# A nanobody against an antibiotic biosynthesis monooxygenase from Geodermatophilus obscurus

Target, antibiotic biosynthesis monooxygenase: MSFIQIVEMRSRDIEELEALYEKWERATEGTATLRRSILTRDRSDPHQVTVIAFFDSYEAAMQNSRLPETTALAEKAAALAEGPLAFRDLDVLDEHPGTTRVSP
Starting nanobody, numbered sequentially along the chain: EVQLVESGGGLVQAGESLRLSCAASGSISDFFQIGWYRQPPGKQREGVAAILGSGFTNYAESVKGRFAISKANAKNTVYLQMNSLRPEDTAVYYCKVYSPGGNYWGQGTQVTVSS

The two are predicted to dock like this:
């Protein structure tokens, strides 16, 4: 069952967060179990950051969480955050490719 | 499944200290993050302090230098030491454990700081 982790945090250091995730991606290229990640900023609250991480399974996510590079990422992200990170662990029940736009 | 019970809340005067405790019914040695959150009257719940599985801690800007989170592994208990309390610290305080298998919340303890 595909799995999504959502991580929410407050941060004033968005550029440093971007660089941190980029460095992590390079460091884990051959060992990461992450399919995709999306770093976002809330349109109404620019210090509210949301990361959406995609895995093939919960087990793949747990394998990723045990990588030393991922533990280091967690600490460095926490250092750039103002307070606790919030985590949501989500099993994917259904996925749709989206509606194809009809061309005139 | 882990059950969490907060204690140590109460009524205090501004400038005083309180220590909150969060007792877990099971082991909390395998966790990603344990945090304290608070809900002020009429406001949304907000993050206060966290400790990661590595031992790294962080704090909301409003409580830095005044609050300290710690964990006593032998007692399955997490603490929040709150010093130099202010009326704006008035809230229901909750602990939360994020571990393999999910997120677990306590029921909360009331902290009221009078001027």
């Amino acid at each position: 069952m595909s799995f999504i982790q959502i991580v929410e945090m407050r941060s004033r250091d968005i550029e440093e967060l971007e660089a941190l995730y980029e460095k992590w991606e390079r460091a884990t290229e051959g060992t990461a179990t992450l399919r995709r990640s999306i770093l976002t900023r809330d349109r109404s609250d620019p210090h509210q950051v949301t990361v959406i991480a995609f895995f093939d399974s919960y087990e793949a996510a747990m394998q990723n969480s045990r990588l030393p590079e991922t533990t280091a990422l967690a600490e460095k992200a926490a250092a750039l955050a103002e307070g606790p990170l919030a985590f949501r662990d989500l099993d994917v029940l259904d996925e749709h490719p989206g509606t194809t736009r009809v061309s005139p | 499944e882990v059950q969490l019970v907060e204690s140590g809340g109460g009524l205090v005067q501004a400038g005083e200290s309180l220590r909150l405790s969060c007792a877990a019914s099971g082991s909390i040695s395998d966790f990603f993050q344990i945090g304290w959150y608070r809900q002020p009257p009429g406001k949304q719940r907000e993050g206060v302090a966290a400790i990661l599985g590595s031992g790294f801690t962080n704090y909301a800007e409003s409580v830095k230098g005044r609050f300290a989170i710690s964990k006593a592994n032998a007692k399955n208990t997490v603490y929040l030491q709150m010093n130099s309390l202010r009326p704006e610290d008035t809230a229901v305080y909750y602990c939360k454990v994020y571990s393999p298998g999910g997120n677990y919340w306590g029921q909360g303890t009331q902290v009221t700081v009078s001027s």

The structures and the binding outcomes here are all computed, not measured, and only experiments could confirm them.

## CDR2 and CDR1 around the target's P84

Q: A50 sits in the binder's CDR2, with its small side chain against P84 of the target. What does A50→G do?

A: Predicted affinity rises, and G50 joins the parent sequence. The contacts don't explain the gain: the methyl group is gone, and G50 makes only slight contact with target P84. Nothing new appears elsewhere to account for the result.

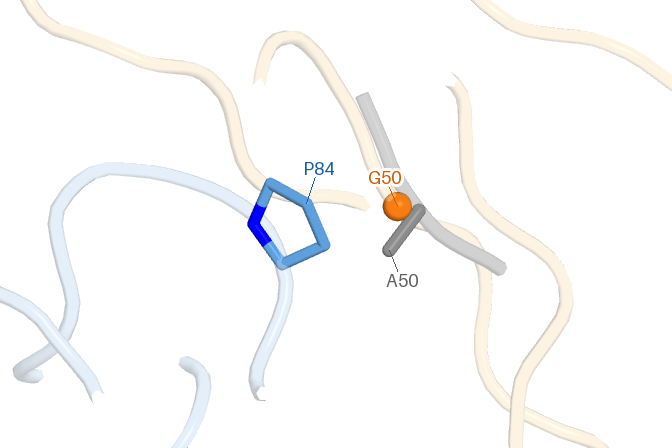
Close-up of A50→G beside target P84, with the old side chain gray, the new one orange and the target's residue blue. Each close-up shows one of several predicted models, with close polar atoms joined by dashes; the description keeps to bonds found in a majority of the models.

Q: In CDR1, binder Q33 rests against target P84 and F87, and its side chain hydrogen-bonds to the backbone of L85. How does Q33→W fare?

A: This substitution is far inferior by the score, so Q33 stays. On paper little is lost: W33 keeps the hydrogen bond to L85's backbone and touches P84, L85 and F87. Binder N103 even gains a hydrogen bond to target D89. The contacts leave the drop unexplained; the much larger side chain may carry a cost they don't show.

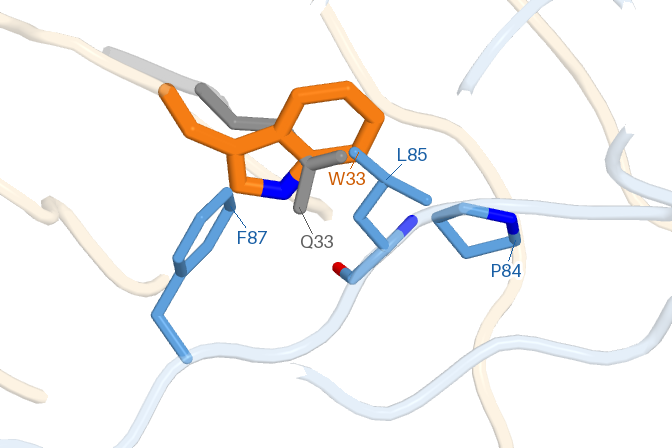
Close-up of Q33→W with target residues P84, L85 and F87.

## CDR3 position 98 and its partners

Q: The next round combines N58→H in CDR2 with Y98→F and P100→E in CDR3. In the parent sequence, N58 hydrogen-bonds to the backbone of target A78 and G83, Y98 hydrogen-bonds to Q5 and D89, and P100 lightly meets Y58 and M62. What happens?

A: The trio is predicted to be strongly deleterious and is dropped. The model gives no trustworthy placement for the new side chains, so their contacts can't be read. One plausible factor is that F98 lacks the hydroxyl of tyrosine and cannot replace its side-chain hydrogen bonds, but the three changes cannot be separated.

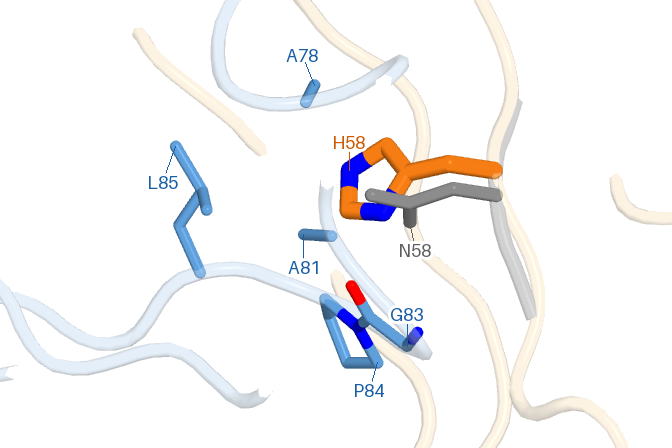
Close-up of N58→H with target residues A78, A81, G83, P84 and L85.

Q: What if F32→W in CDR1, L52→H in CDR2 and Y98→V in CDR3 arrive together? Before the change, F32 lies against target M62 and S65, L52 against E75 and A78, and Y98 against F87 and D89.

A: The calculation strongly disfavors this set, and the parent sequence is unchanged. Again the modelled placement is too uncertain to show what replaces the old contacts. V98 has neither an aromatic ring nor a polar group, which may contribute, though no single substitution can be blamed.

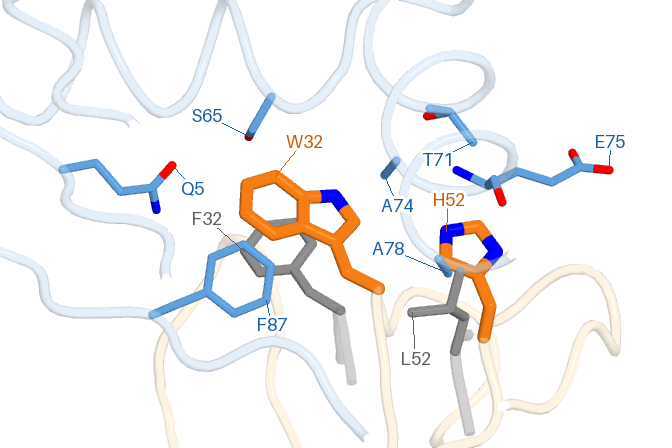
Close-up of F32→W and L52→H with target residues Q5, S65, T71, A74, E75, A78 and F87.

## CDR2 position 58 and the CDR3 glycines

Q: N58 reaches the target's loop at G83, while G102 in CDR3 only grazes Y58 of the target. What follows from N58→F with G102→Y?

A: The pair is inferior by the score and is not kept. F58 covers more of the target, touching A78, A81, G83, P84 and L85, but N58's hydrogen bonds to the backbone of A78 and G83 disappear. A likely reason is that a nonpolar ring cannot satisfy those polar backbone groups. Y102 adds only light contact with Y58 and D89, and its share of the result is unknown.

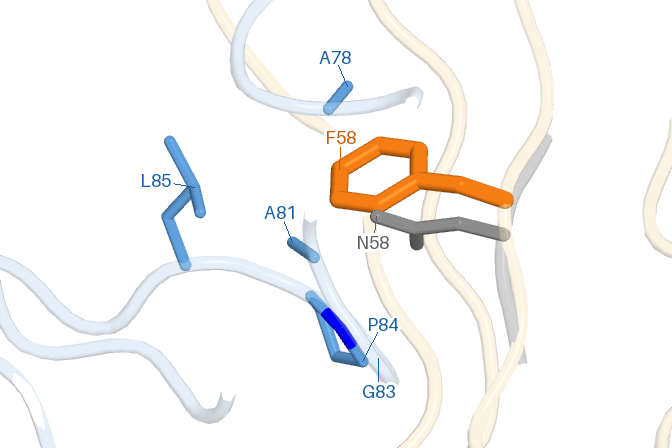
Close-up of N58→F with target residues A78, A81, G83, P84 and L85.

Q: Does an aliphatic side chain behave differently there, in N58→L with G101→N?

A: Predicted affinity falls here too, so both residues revert. L58 sits against target A78, G83 and P84 but, being nonpolar, cannot make N58's hydrogen bonds. At the same time, the backbone hydrogen bond from binder G101 to target Y58 is lost, and L52 no longer touches E75. Either substitution could be responsible.

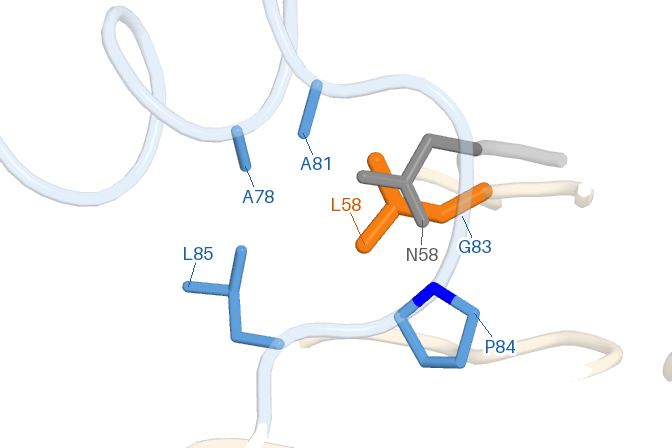
Close-up of N58→L with target residues A78, A81, G83, P84 and L85.

## CDR3 position 100 beside the target's Y58 and M62

Q: P100 makes only light contact with target Y58 and M62. What does the long, charged side chain of P100→R bring?

A: It is predicted to be neutral, and P100 remains in the parent sequence. R100 gains a good deal: contact with target M62 and R66, side-chain hydrogen bonds to S65 and its backbone, and a backbone hydrogen bond to Y58. It also puts a positive charge near the target's own R66, and that repulsion may offset the gains.

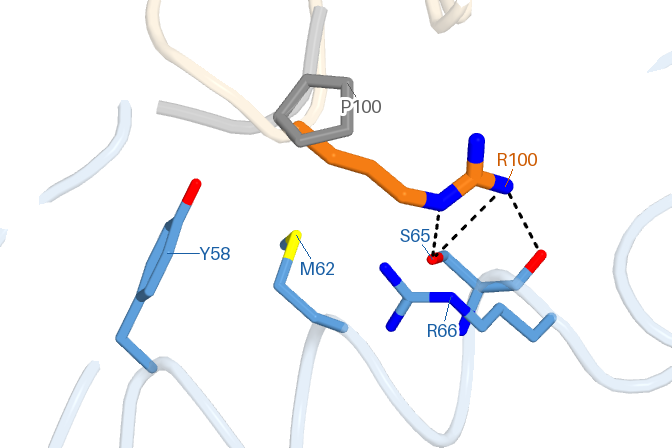
Close-up of P100→R with target residues Y58, M62, S65 and R66.

## CDR2 across the target's helix and loop

Q: Three substitutions come together next: G50→N and Y59→L in CDR2, and Y98→D in CDR3. Y59 pairs backbone to backbone with target G83. How does the set score?

A: It is far inferior by the score, and none of it is carried forward. The new side chains have no reliable modelled position. D98 would bring a negative charge to a site where Y98 meets target D89, also acidic, so repulsion is a reasonable suspicion, but the other two changes may matter as well.

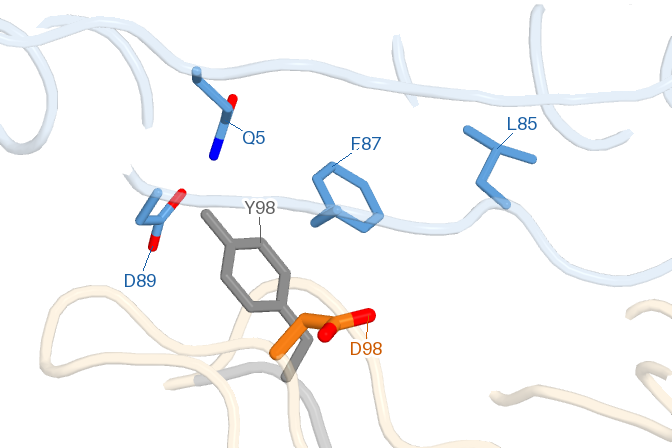
Close-up of Y98→D with target residues Q5, L85, F87 and D89.

Q: F56, in CDR2, lies against target E75, A78 and A79. What is the effect of F56→W together with Y98→V?

A: The calculation disfavors the pair by a large margin, and the parent sequence stands. W56 merely grazes E75, while V98 keeps F87 but loses its contact with D89 and both hydrogen bonds. A new hydrogen bond from binder N103 to target D89 does not make up the difference. Less contact at both sites fits the drop, without showing which site matters more.

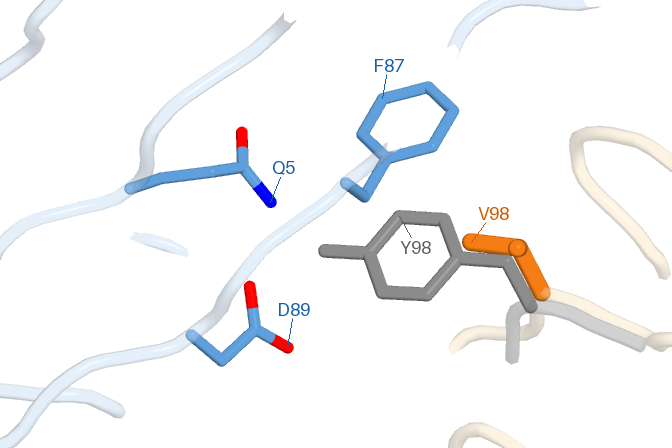
Close-up of Y98→V with target residues Q5, F87 and D89.

Q: Now F32→L, G50→A and L52→F are joined, with the middle one restoring the starting residue. Where does that lead?

A: To a lower predicted affinity, so G50 and its neighbors stay. L32 loses target M62 and only brushes S65. A50 regains its contact with P84, and F52 trades E75 for L85 while keeping A78. The smaller, non-aromatic L32 may cost some contact, but the round does not isolate it.

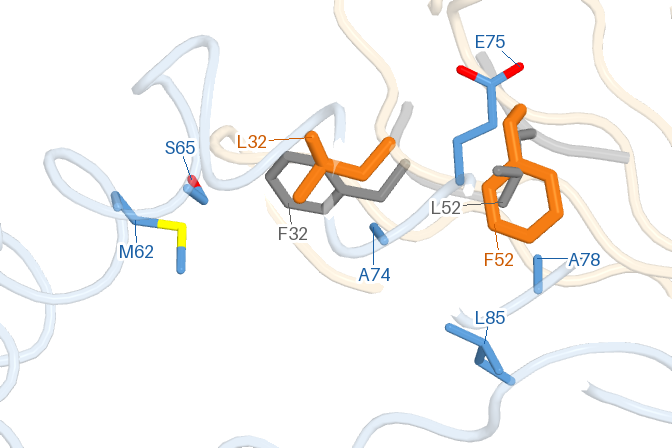
Close-up of L52→F and F32→L with target residues M62, S65, A74, E75, A78 and L85.

## Hydrophobic positions in CDR1, CDR2 and CDR3

Q: What do L52→I in CDR2 and P100→F in CDR3 do as a pair?

A: They are predicted to be beneficial, and both enter the parent sequence. F100 now lies against target F3, Y58, A61, M62, S65 and D89, where P100 made only light contact. I52 keeps E75 but loses A78. Binder F32 shifts from M62 and S65 to A74 and F87, and the backbone of G101 hydrogen-bonds to D89. The large aromatic surface of F100 is a likely contributor, though the pair is never split.

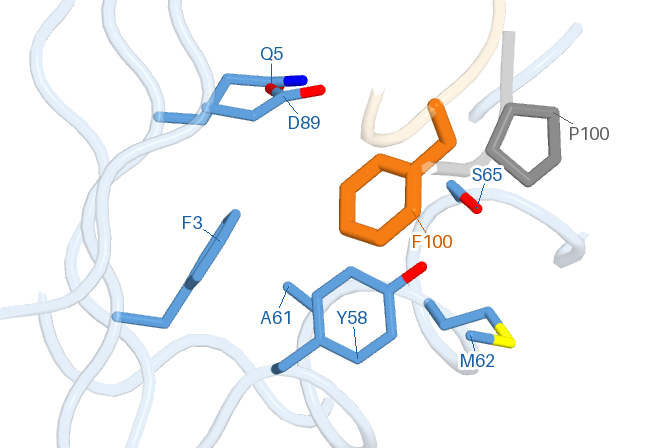
Close-up of P100→F with target residues F3, Q5, Y58, A61, M62, S65 and D89.

Q: With F32 now against target A74 and F87, how does the polar F32→Q compare?

A: Alone, it is inferior by the score, and F32 is retained. Q32 hydrogen-bonds to target Q5 and still touches F87, and binder D30 forms a salt bridge with R66. Yet Y98 loses its hydrogen bonds to Q5 and D89. Losing those polar contacts probably outweighs the new ones.

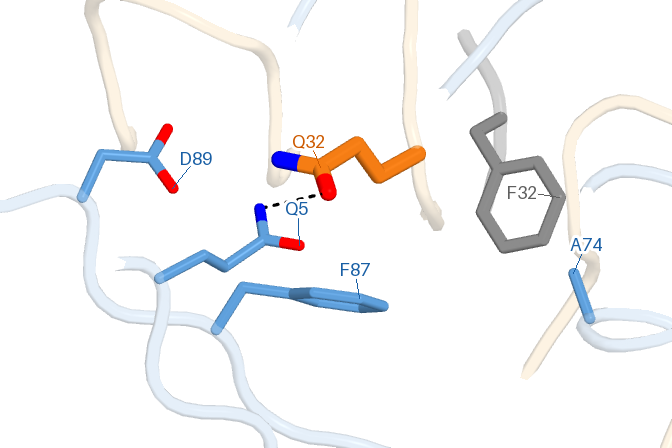
Close-up of F32→Q with target residues Q5, A74, F87 and D89.

Q: What changes when G50→M is paired with I52→L, which brings back the starting residue at 52?

A: Very little: the pair is predicted to be neutral, and G50 and I52 stay. M50 adds contact with target G83 and P84, and L52 meets E75 just as I52 does. Meanwhile N58 swaps its hydrogen bond to G83's backbone for one to A81's. Gains and losses may roughly cancel.

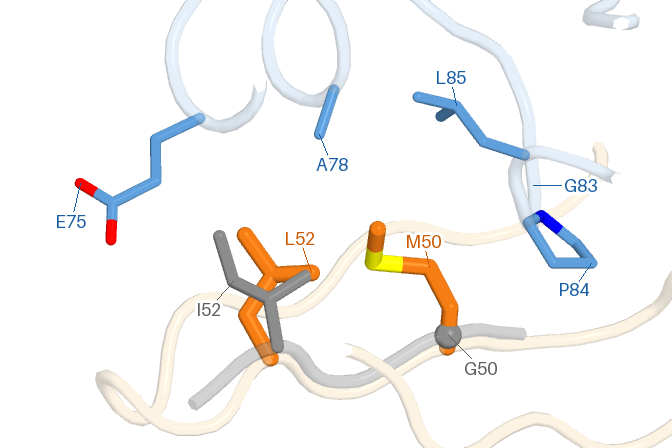
Close-up of I52→L and G50→M with target residues E75, A78, G83, P84 and L85.

Q: F32→Q returns, this time with F56→I and Y59→H in CDR2. Does the company matter?

A: It appears to. The calculation favors the trio, and all three join the parent sequence. Q32 has no lasting contact with the target here, and Y98 keeps its hydrogen bonds. I56 touches E75, A78 and A79, where F56 had come to touch only A79, and H59 keeps the backbone pairing with G83. Since Q32 alone scores lower, the gain depends on the CDR2 changes, but their separate shares are unknown.

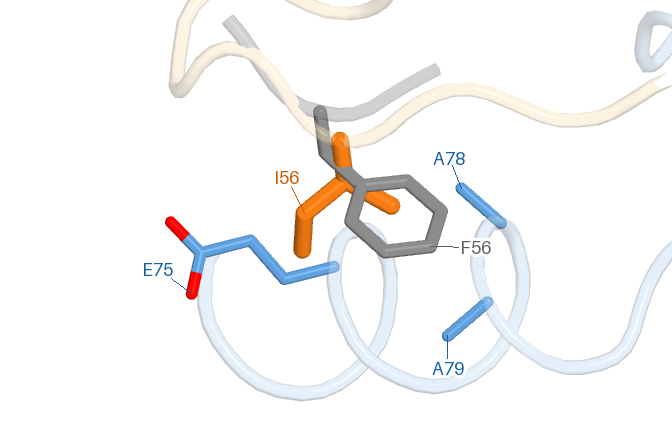
Close-up of F56→I with target residues E75, A78 and A79.

## CDR3 positions 98 and 100 against the target's strands and helix

Q: Histidine is also a polar aromatic residue. Can it stand in for tyrosine in Y98→H?

A: Not according to the model: predicted affinity falls, and Y98 stays. H98 keeps its contact with target F87 and a hydrogen bond to D89, but loses the one to Q5. Its smaller ring probably cannot serve both polar partners as tyrosine does.

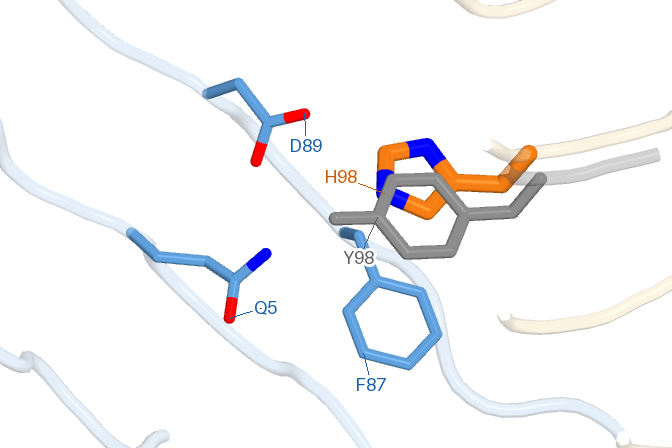
Close-up of Y98→H with target residues Q5, F87 and D89.

Q: What happens when S29→D in CDR1 accompanies F100→T in CDR3?

A: The pair is predicted to be strongly deleterious and is rejected. D29, like S29, has no steady contact with the target. T100 makes a backbone hydrogen bond to Y58 but touches only M62, giving up F3, A61 and S65. Y98 also loses its hydrogen bonds to Q5 and D89. The small side chain of T100 probably leaves much of the hydrophobic surface uncovered, though D29 is not ruled out.

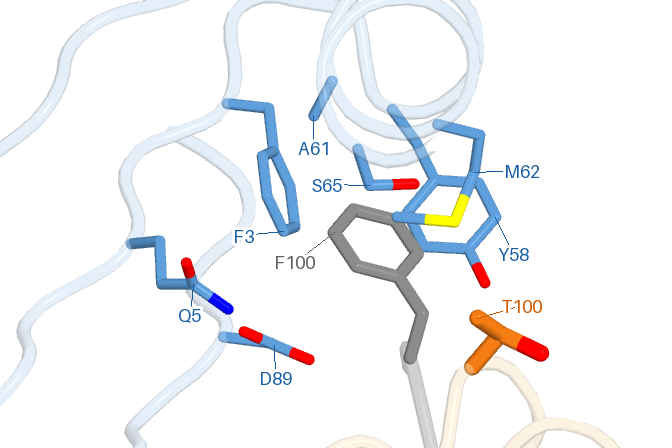
Close-up of F100→T with target residues F3, Q5, Y58, A61, M62, S65 and D89.

Q: Could a positive charge facing target D89 do better, in Y98→K?

A: The calculation disfavors it strongly, and the parent sequence is kept. K98 does form a salt bridge with D89 and still touches F87. However, the hydrogen bond to Q5 is gone, binder I52 and S54 lose E75, and F100 loses F3. One charge pair seems not to repay the loss of tyrosine's aromatic ring and hydroxyl.

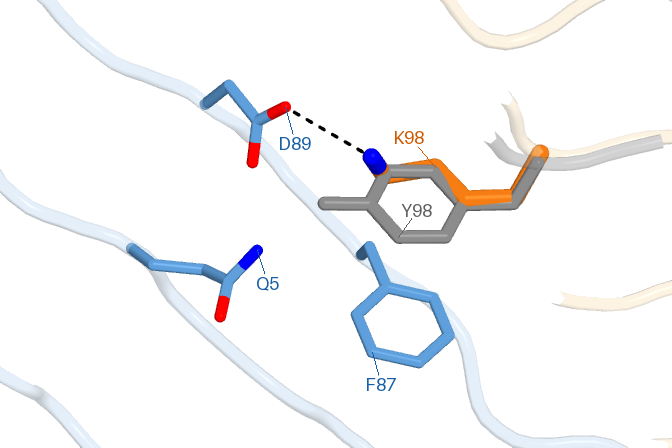
Close-up of Y98→K with target residues Q5, F87 and D89.

## The whole interface

Q: Which design stands at the end?

A: The best is the parent sequence carrying F32→Q, A50→G, L52→I, F56→I, Y59→H and P100→F. Its predicted affinity is far above that of the starting nanobody.

Final nanobody: EVQLVESGGGLVQAGESLRLSCAASGSISDFQQIGWYRQPPGKQREGVAGIIGSGITNHAESVKGRFAISKANAKNTVYLQMNSLRPEDTAVYYCKVYSFGGNYWGQGTQVTVSS

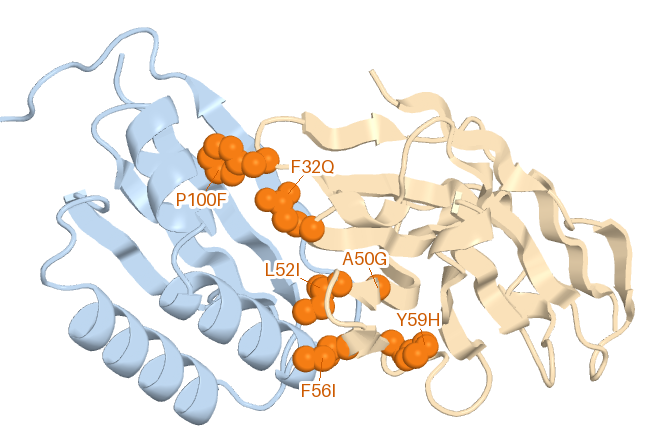
The whole final complex, with the target pale blue, the binder pale orange and the side chains that differ from the start as orange spheres.

## What this target wants from a binder

Q: Which positions carry the interface, and what does each need?

A: The predictions favor tyrosine at 98, where an aromatic ring meets target F87 and a hydroxyl accompanies hydrogen bonds to Q5 and D89. Every replacement tried there scores lower, H and K on their own and F, V and D in company. At 100, a large aromatic suits the hydrophobic patch around F3, Y58, A61 and M62, although F100 arrived together with I52.

Q33 and N58 suit the loop from A81 to L85 and nearby A78, where their side chains hydrogen-bond to the target's backbone. W33 alone is far inferior, while H, F and L at 58 were tested only in combinations. Along the helix at E75, A78 and A79, aliphatic I52 and I56 fit well, with L52 apparently tolerated. G50 helps on its own, for reasons the contacts don't reveal. H59 is acceptable alongside I56 and Q32, and Q32 should not be assumed to help elsewhere.

Q: What is best avoided?

A: The predictions advise against giving up Y98 for a charge, even one that pairs with D89, and against trading N58's hydrogen bonds for greasy contact. They also warn against shrinking F100, and against judging a substitution by its contact count alone, as W33 shows.